User: The target is a DUF2493 domain-containing protein. Its sequence: MSPRVLVCGGRKFNDRKLVYAALDKLYNSNYIGRMTIIEGGALGADRLAQDWANQAHIDVDLITCEAEWEKYGDSAGYRRNKDMADLKPDICLAFKGGRGTQNMIDICRERSIKVHTINWKYR

The starting minibinder: MMTLEEFLDFFESLAAELLGEPIPEPTRERVEAAFQAGELSSREEAEKEVREVVEAEKLVDFDGLDNQ

The two are predicted to dock like this:
Amino acid sequence: MSPRVLVCGGRKFNDRKLVYAALDKLYNSNYIGRMTIIEGGALGADRLAQDWANQAHIDVDLITCEAEWEKYGDSAGYRRNKDMADLKPDICLAFKGGRGTQNMIDICRERSIKVHTINWKYR
Amino acid sequence: MMTLEEFLDFFESLAAELLGEPIPEPTRERVEAAFQAGELSSREEAEKEVREVVEAEKLVDFDGLDNQ
Repeated sequence: MSPRVLVCGGRKFNDRKLVYAALDKLYNSNYIGRMTIIEGGALGADRLAQDWANQAHIDVDLITCEAEWEKYGDSAGYRRNKDMADLKPDICLAFKGGRGTQNMIDICRERSIKVHTINWKYR
Repeated sequence: MMTLEEFLDFFESLAAELLGEPIPEPTRERVEAAFQAGELSSREEAEKEVREVVEAEKLVDFDGLDNQ
């Protein structure tokens, strides 16, 4: 199995050790095929996932789905989140974030994509 | 100053104590590389880094959806 892992979280989320711990654990447990990371190109959790994927000892595919702010304005983030879900991730790792992260979680749940909220509770 | 061997022994011992399972290999590789690059230059810094890394790993739980 070649798991597709969607990462989301706030633009101000800066806990590198937590993001890396979660991704290292998934990477270590992958026995079949090449892991794919899907992230939204934002700062914070997205950037930490990108940094993790670019480490020399990590061999994964990285798909960055950037929001088209100039084209769609305020709705660009939500559109990008739908585009990420359209890639059919197997799981979603959600780190602490705001309304954009909540939207990503909601979309994943609607599509029966398993969501793991890492070290935070949904409020 | 810790030797590499002392560092790795401390790392494995703490992981066994706090996690009850081996540290993931990519985690070990990243932390070992930082130690060898001199980024963890004192015993105090090395021990602090290991504790923070192991504690972060302990917070990750995919087997349960217990988000209490």

Where do they meet?

Expert: Mainly along the target helix bearing Lys17, Asp24 and Lys25, and on neighbouring strands. All structures here are computer models, and the binding effects are predicted from them, not measured.

User: Characterise the effect of the binder swap Val60Ala on binding.

Expert: Unfavourable: predicted binding suffers greatly. In a binder loop, Val60 rests against target Ala21, Ala22 and Lys25, with a backbone hydrogen bond to that lysine. The candidate finds no reliable placement, perhaps because alanine is too small to cover this patch.

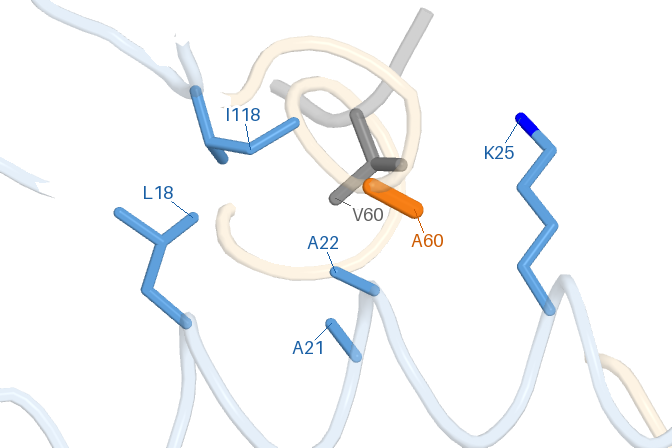
Val60Ala overlaid on the earlier pose, with the old side chain gray, the new one orange, and target residues including Ala21, Ala22 and Lys25 blue. Throughout, dashed lines are the polar contacts of just the one model drawn; the description keeps to bonds found in a majority of the models.

User: Is binding enhanced by Arg30Asn, Ala56Tyr and Glu57Asp?

Expert: No, it is predicted to fall sharply. Arg30, in binder helix 2, touches target Tyr20 and pairs with Asp24. In helix 3, Ala56 meets target Lys17 and Glu57 meets target Lys25. No convincing complex forms; a lost salt bridge or crowding by tyrosine could be responsible.

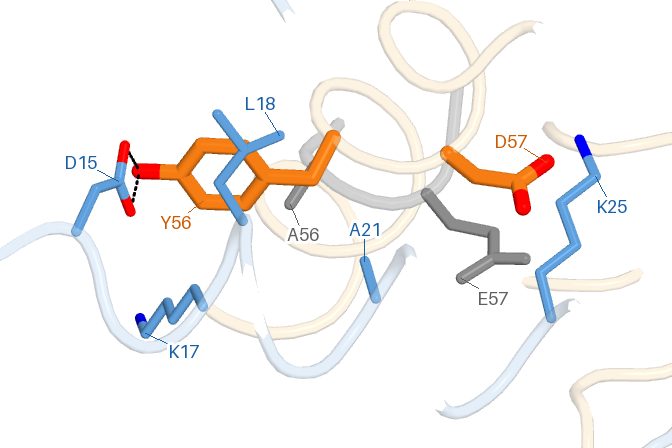
Ala56Tyr and Glu57Asp beside target Lys17, Ala21 and Lys25.

User: Rate Glu49Gln, Ala56Trp and Glu57Trp.

Expert: Very harmful, the predictions suggest. The binder gives up the charge that pairs Glu49 with target Lys17 and adds large rings to helix 3. Either might explain why its placement becomes uncertain.

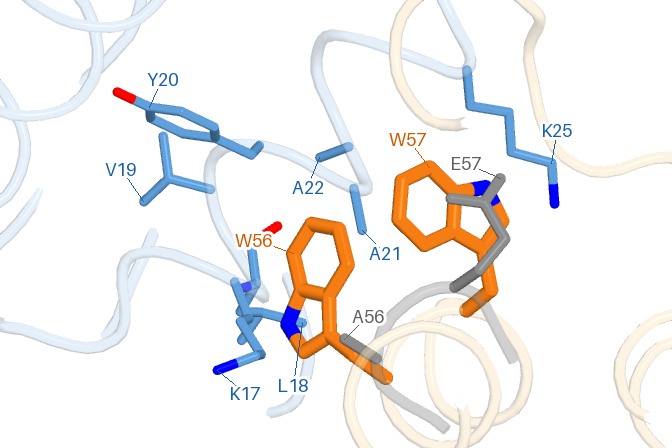
Ala56Trp and Glu57Trp overlaid on the earlier pose, near target Lys17, Ala21 and Lys25.

User: What effect does Pro26Gly have?

Expert: Unfavourable: modelled binding drops steeply. Early in binder helix 2, Pro26 nestles against target Asp24, Tyr27 and Asn28, with a backbone hydrogen bond to target His57. Glycine yields no dependable pose, plausibly because it lacks the ring's surface and rigidity.

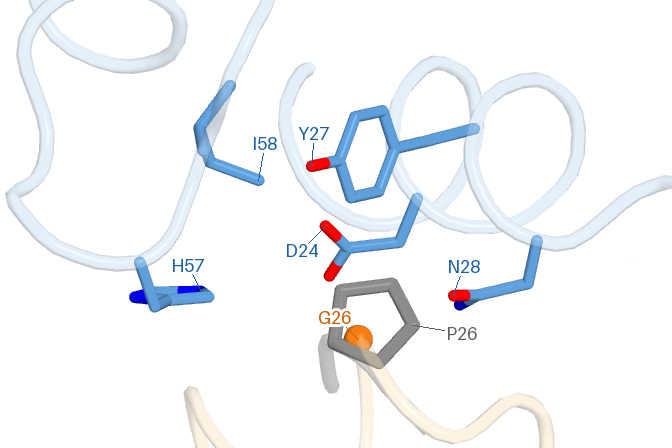
Pro26Gly among target Asp24, Tyr27, Asn28 and His57.

User: Does Glu57Leu enhance binding?

Expert: Yes, greatly, as predicted, and this candidate becomes the incumbent. Glutamate only leans on target Lys25. Leucine keeps that contact, reaches target Ala21 and adds a backbone hydrogen bond to Lys25. A nonpolar side chain probably suits alanine's methyl group and lysine's hydrocarbon stem.

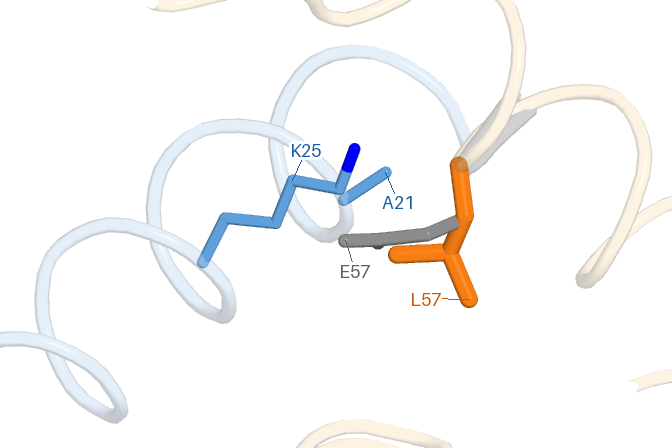
Glu57Leu beside target Ala21 and Lys25.

User: How does Leu65Phe rate?

Expert: Most likely neutral for predicted binding, so it is not kept. Neither side chain at this binder loop position touches the target consistently.

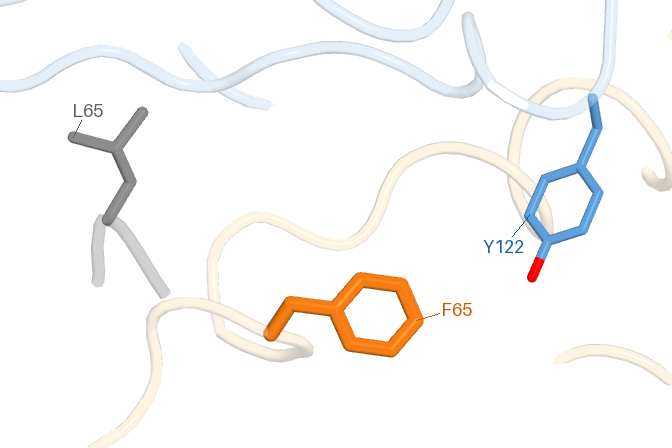
Leu65Phe near target Tyr122, with the old binder overlaid on the new pose.

User: Characterise Pro26Asp.

Expert: Unfavourable: computed binding suffers. Aspartate touches target Tyr27 and Ile58 and hydrogen-bonds to Asn28, but loses proline's contacts with target Asp24 and His57. Binder Arg30 gains a hydrogen bond to target Gln55, while binder Glu29 and Phe62 lose target His57 and Ile118, respectively. Proline's shape again seems to matter.

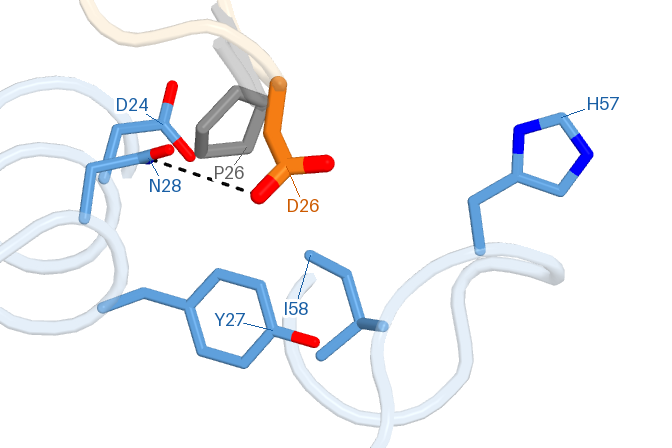
Pro26Asp with target Tyr27, Asn28 and Ile58.

User: Is binding enhanced by Ala33Ser, Arg43Glu, Leu59Lys and Leu65Ile?

Expert: No, the prediction is essentially unaltered, and the incumbent stays. Only position 59, in binder helix 3, makes steady contact. Lysine there meets target Leu18 and Asn119 as leucine does, presumably through its long stem.

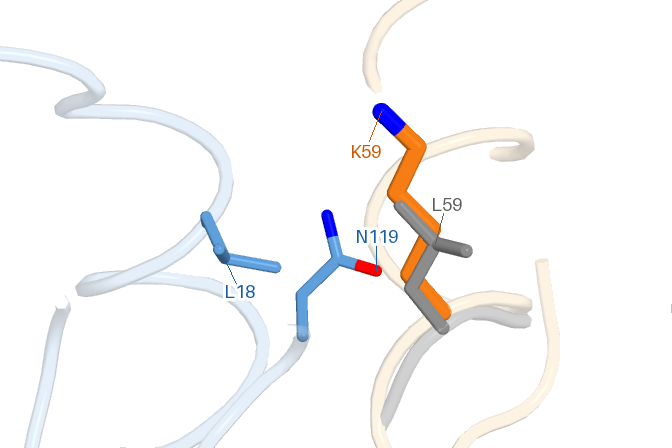
Leu59Lys beside target Leu18 and Asn119.

User: Rate Ala16Ile.

Expert: Neutral, by prediction, and not carried forward. Neither residue engages the target from helix 1. The salt bridge from binder Glu21 to target Lys25 disappears, as does binder Phe62's contact with target Ile118, suggesting both are dispensable.

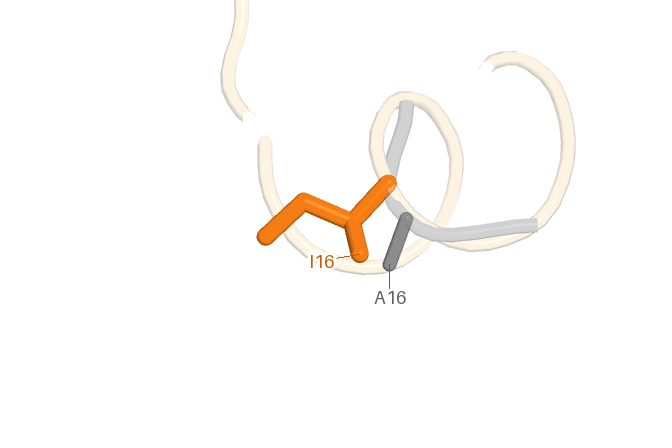
Ala16Ile, with no target residue close enough to draw.

User: What is the effect of Glu25Lys, Glu29Lys and Phe62Trp?

Expert: Unfavourable: binding is expected to weaken. In helix 2, the lysines preserve the backbone hydrogen bond to target Asn28 and the contact with target His57. The binder's loop residue Phe62 sits among target Ala22, Lys25, Leu26, Leu93, His116 and Ile118, whereas tryptophan merely grazes Lys25. It may be too large, though the charge reversals could also contribute.

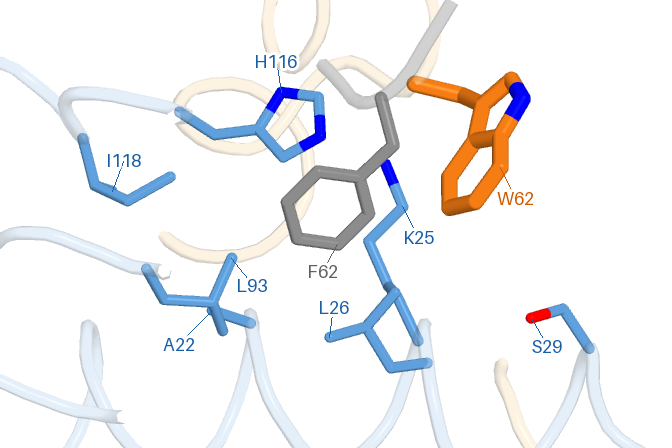
Phe62Trp with target Lys25, Leu26, Leu93 and His116.

User: Do Pro24His, Pro26Gln, Glu52Gly and Leu57Val enhance binding?

Expert: No, predicted binding is much diminished, with no trustworthy pose. The swaps remove both prolines lying against target Asp24 and Asn28, a salt bridge to target Lys17, and the leucine covering target Ala21. Their separate costs are unknown.

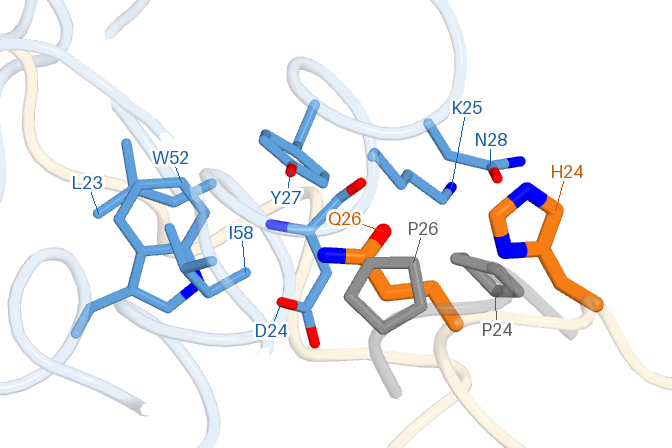
Pro26Gln and Pro24His overlaid on the earlier pose, near target Asp24, Tyr27 and Asn28.

User: Rate Glu25Gly, Ala46Gln, Phe62Leu and Leu65Ile.

Expert: Most likely neutral in the models, so the incumbent stands. Glycine retains the hydrogen bond to target Asn28, which needs only backbone, and binder position 46 makes no steady contact. Leu62 covers less than phenylalanine, just target Leu26 and His116, but binder Ile65 now reaches Leu26 too, possibly compensating.

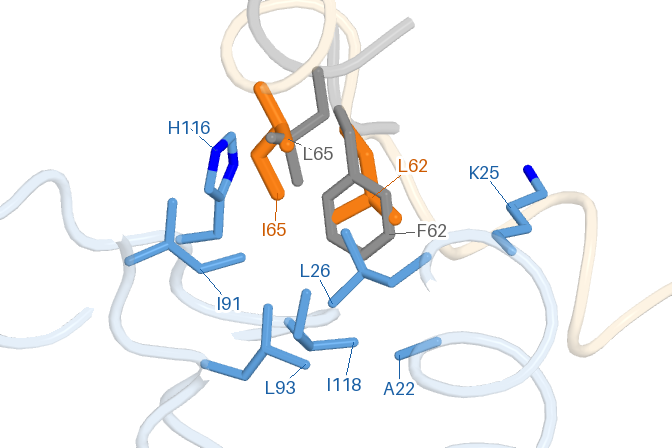
Phe62Leu and Leu65Ile near target Leu26, Ile91 and His116.

User: Characterise Phe35Tyr, Leu59Glu and Phe62Leu.

Expert: Unfavourable: predicted binding declines. Binder position 35 stays off the interface, and Glu59 scarcely brushes target Leu18 and Asn119, where leucine packs. Binder Leu62 gains a backbone hydrogen bond to target His116 but loses target Ala22, Leu93 and Ile118. Thinner packing at both positions is a plausible cause.

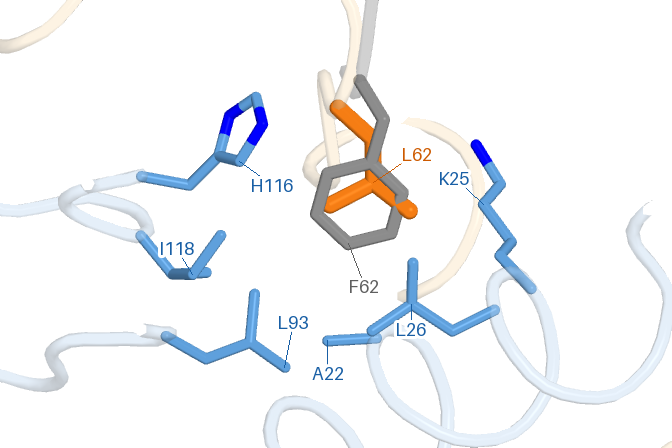
Phe62Leu among target Lys25, Leu26 and His116.

User: Is binding enhanced by Phe11His, Phe35Tyr and Leu65Phe?

Expert: Yes, modelled binding improves, and all three enter the incumbent. Positions 11 and 35, in binder helices 1 and 2, have no steady target contact, while Phe65 newly meets target His116. Binder Thr27 gains a backbone hydrogen bond to target Asp24, and binder Glu21 loses its salt bridge. Leu65Phe alone is neutral, so the gain apparently needs at least one other swap, for reasons the contacts leave unclear.

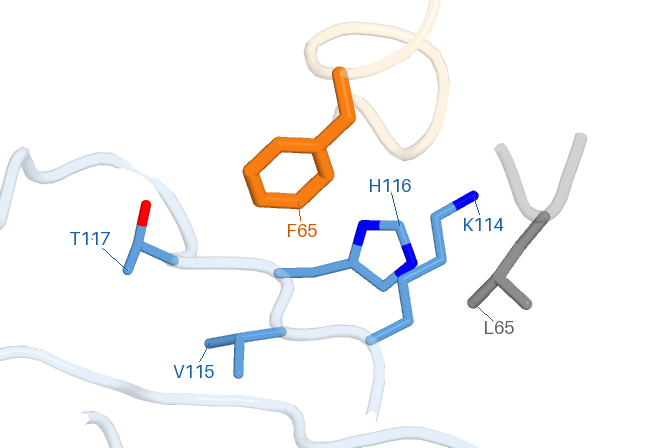
Leu65Phe near target His116 and Thr117, with the old binder overlaid on the new pose.

User: How does Leu19Thr rate?

Expert: It is predicted to be neutral and is not retained. This helix 1 position has no lasting target contact before or after.

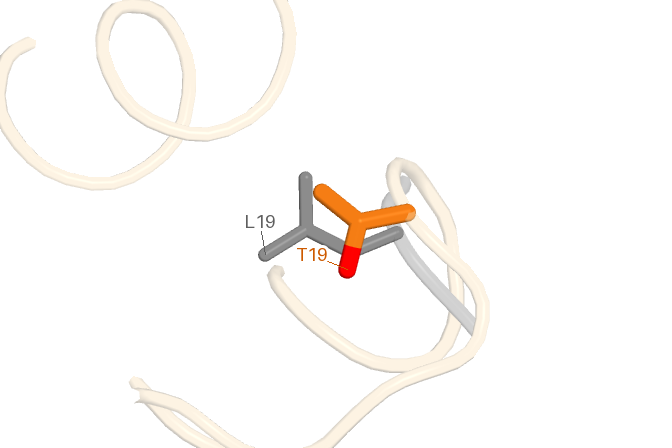
Leu19Thr, with no target residue near enough to show.

User: Characterise Pro24Arg, Arg30Met, Val53Glu and Phe65Tyr.

Expert: Unfavourable: computed binding suffers badly, and no credible placement emerges. In the incumbent, Pro24 and Arg30 both engage target Asp24, Val53 touches target Lys17, and Phe65 meets target His116. Losing the proline's packing and the arginine's salt bridge may matter, but no swap is isolated.

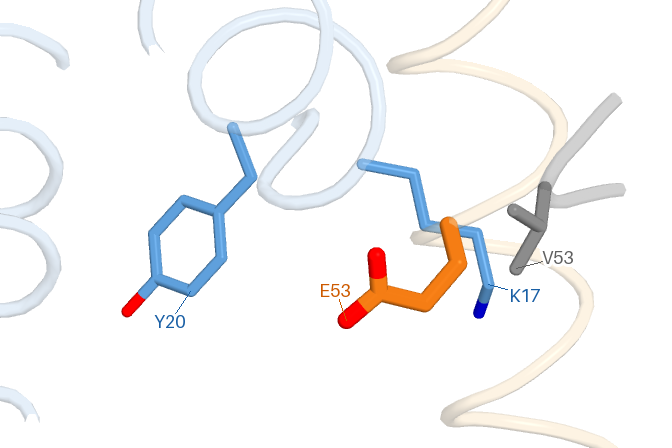
Val53Glu overlaid on the earlier pose, beside target Lys17 and Tyr20.

User: Do Ser42Thr, Leu59Lys, Phe62Leu and Asn67Trp enhance binding?

Expert: Yes, predicted binding is enhanced, making this the incumbent. Near the binder's end, Asn67 has no steady partner beforehand. Tryptophan lies against target Pro3, Val5, Leu26, Ser29, Asn30, Ile32, Met35 and Ile91, and hydrogen-bonds to Ser29. Its broad ring probably suits this largely nonpolar pocket, though the gain belongs to the set. Binder Lys59 keeps leucine's partners, Leu62 holds just target Leu26 and His116, and binder Phe65 gains target Ile91. Loop position 42 remains off the interface.

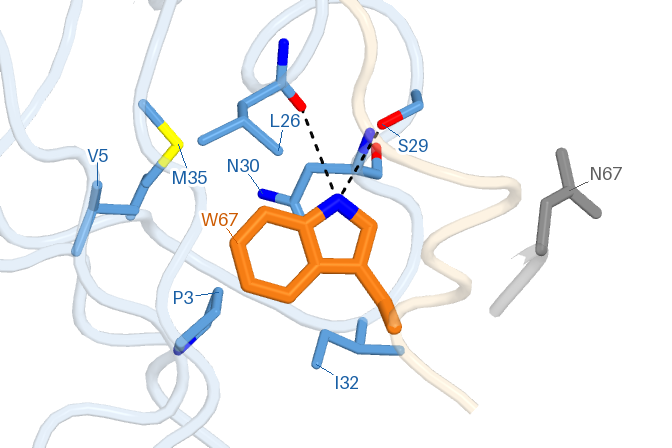
Asn67Trp among target Val5, Leu26, Ser29 and Met35, with the old binder overlaid on the new pose.

User: Which design is best overall?

Expert: This incumbent, predicted to bind far better than the start, with a confidently modelled interface. It carries Phe11His, Phe35Tyr, Ser42Thr, Glu57Leu, Leu59Lys, Phe62Leu, Leu65Phe and Asn67Trp.

Its sequence: MMTLEEFLDFHESLAAELLGEPIPEPTRERVEAAYQAGELSTREEAEKEVREVVEALKKVDLDGFDWQ

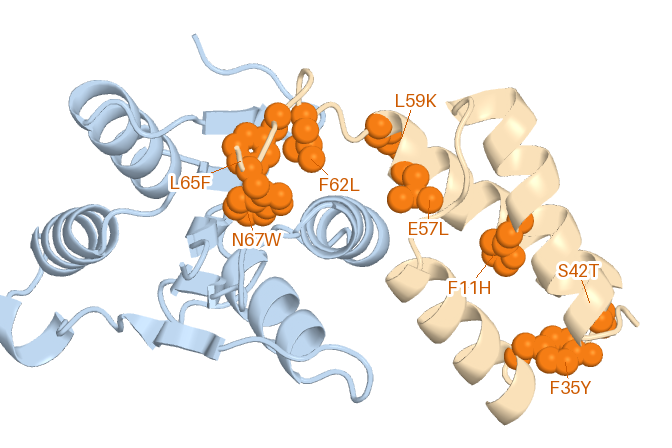
The whole final complex, with the target pale blue, the binder pale orange and side chains that differ from the start as orange spheres.

User: What does this target want from a binder?

Expert: The predictions favor medium-sized nonpolar side chains, binder Leu57 and Val60, against target Ala21 and Lys25, and a rigid Pro26 beside target Tyr27 and Asn28. Around target Leu26, they favor a hydrophobic binder cluster: phenylalanine or leucine at 62, with Phe65 and Trp67, a pattern supported by combined swaps. The best design also keeps Pro24, pairs Arg30 with target Asp24, and sets Glu49 and Glu52 against target Lys17. Binder position 59 accepts leucine or lysine.

The predictions argue most directly against alanine at binder position 60 and glycine or aspartate at 26. Less certainly, they discourage bulky rings at 56, tryptophan at 62, glutamate at 59, and giving up the salt bridges to target Lys17 and Asp24.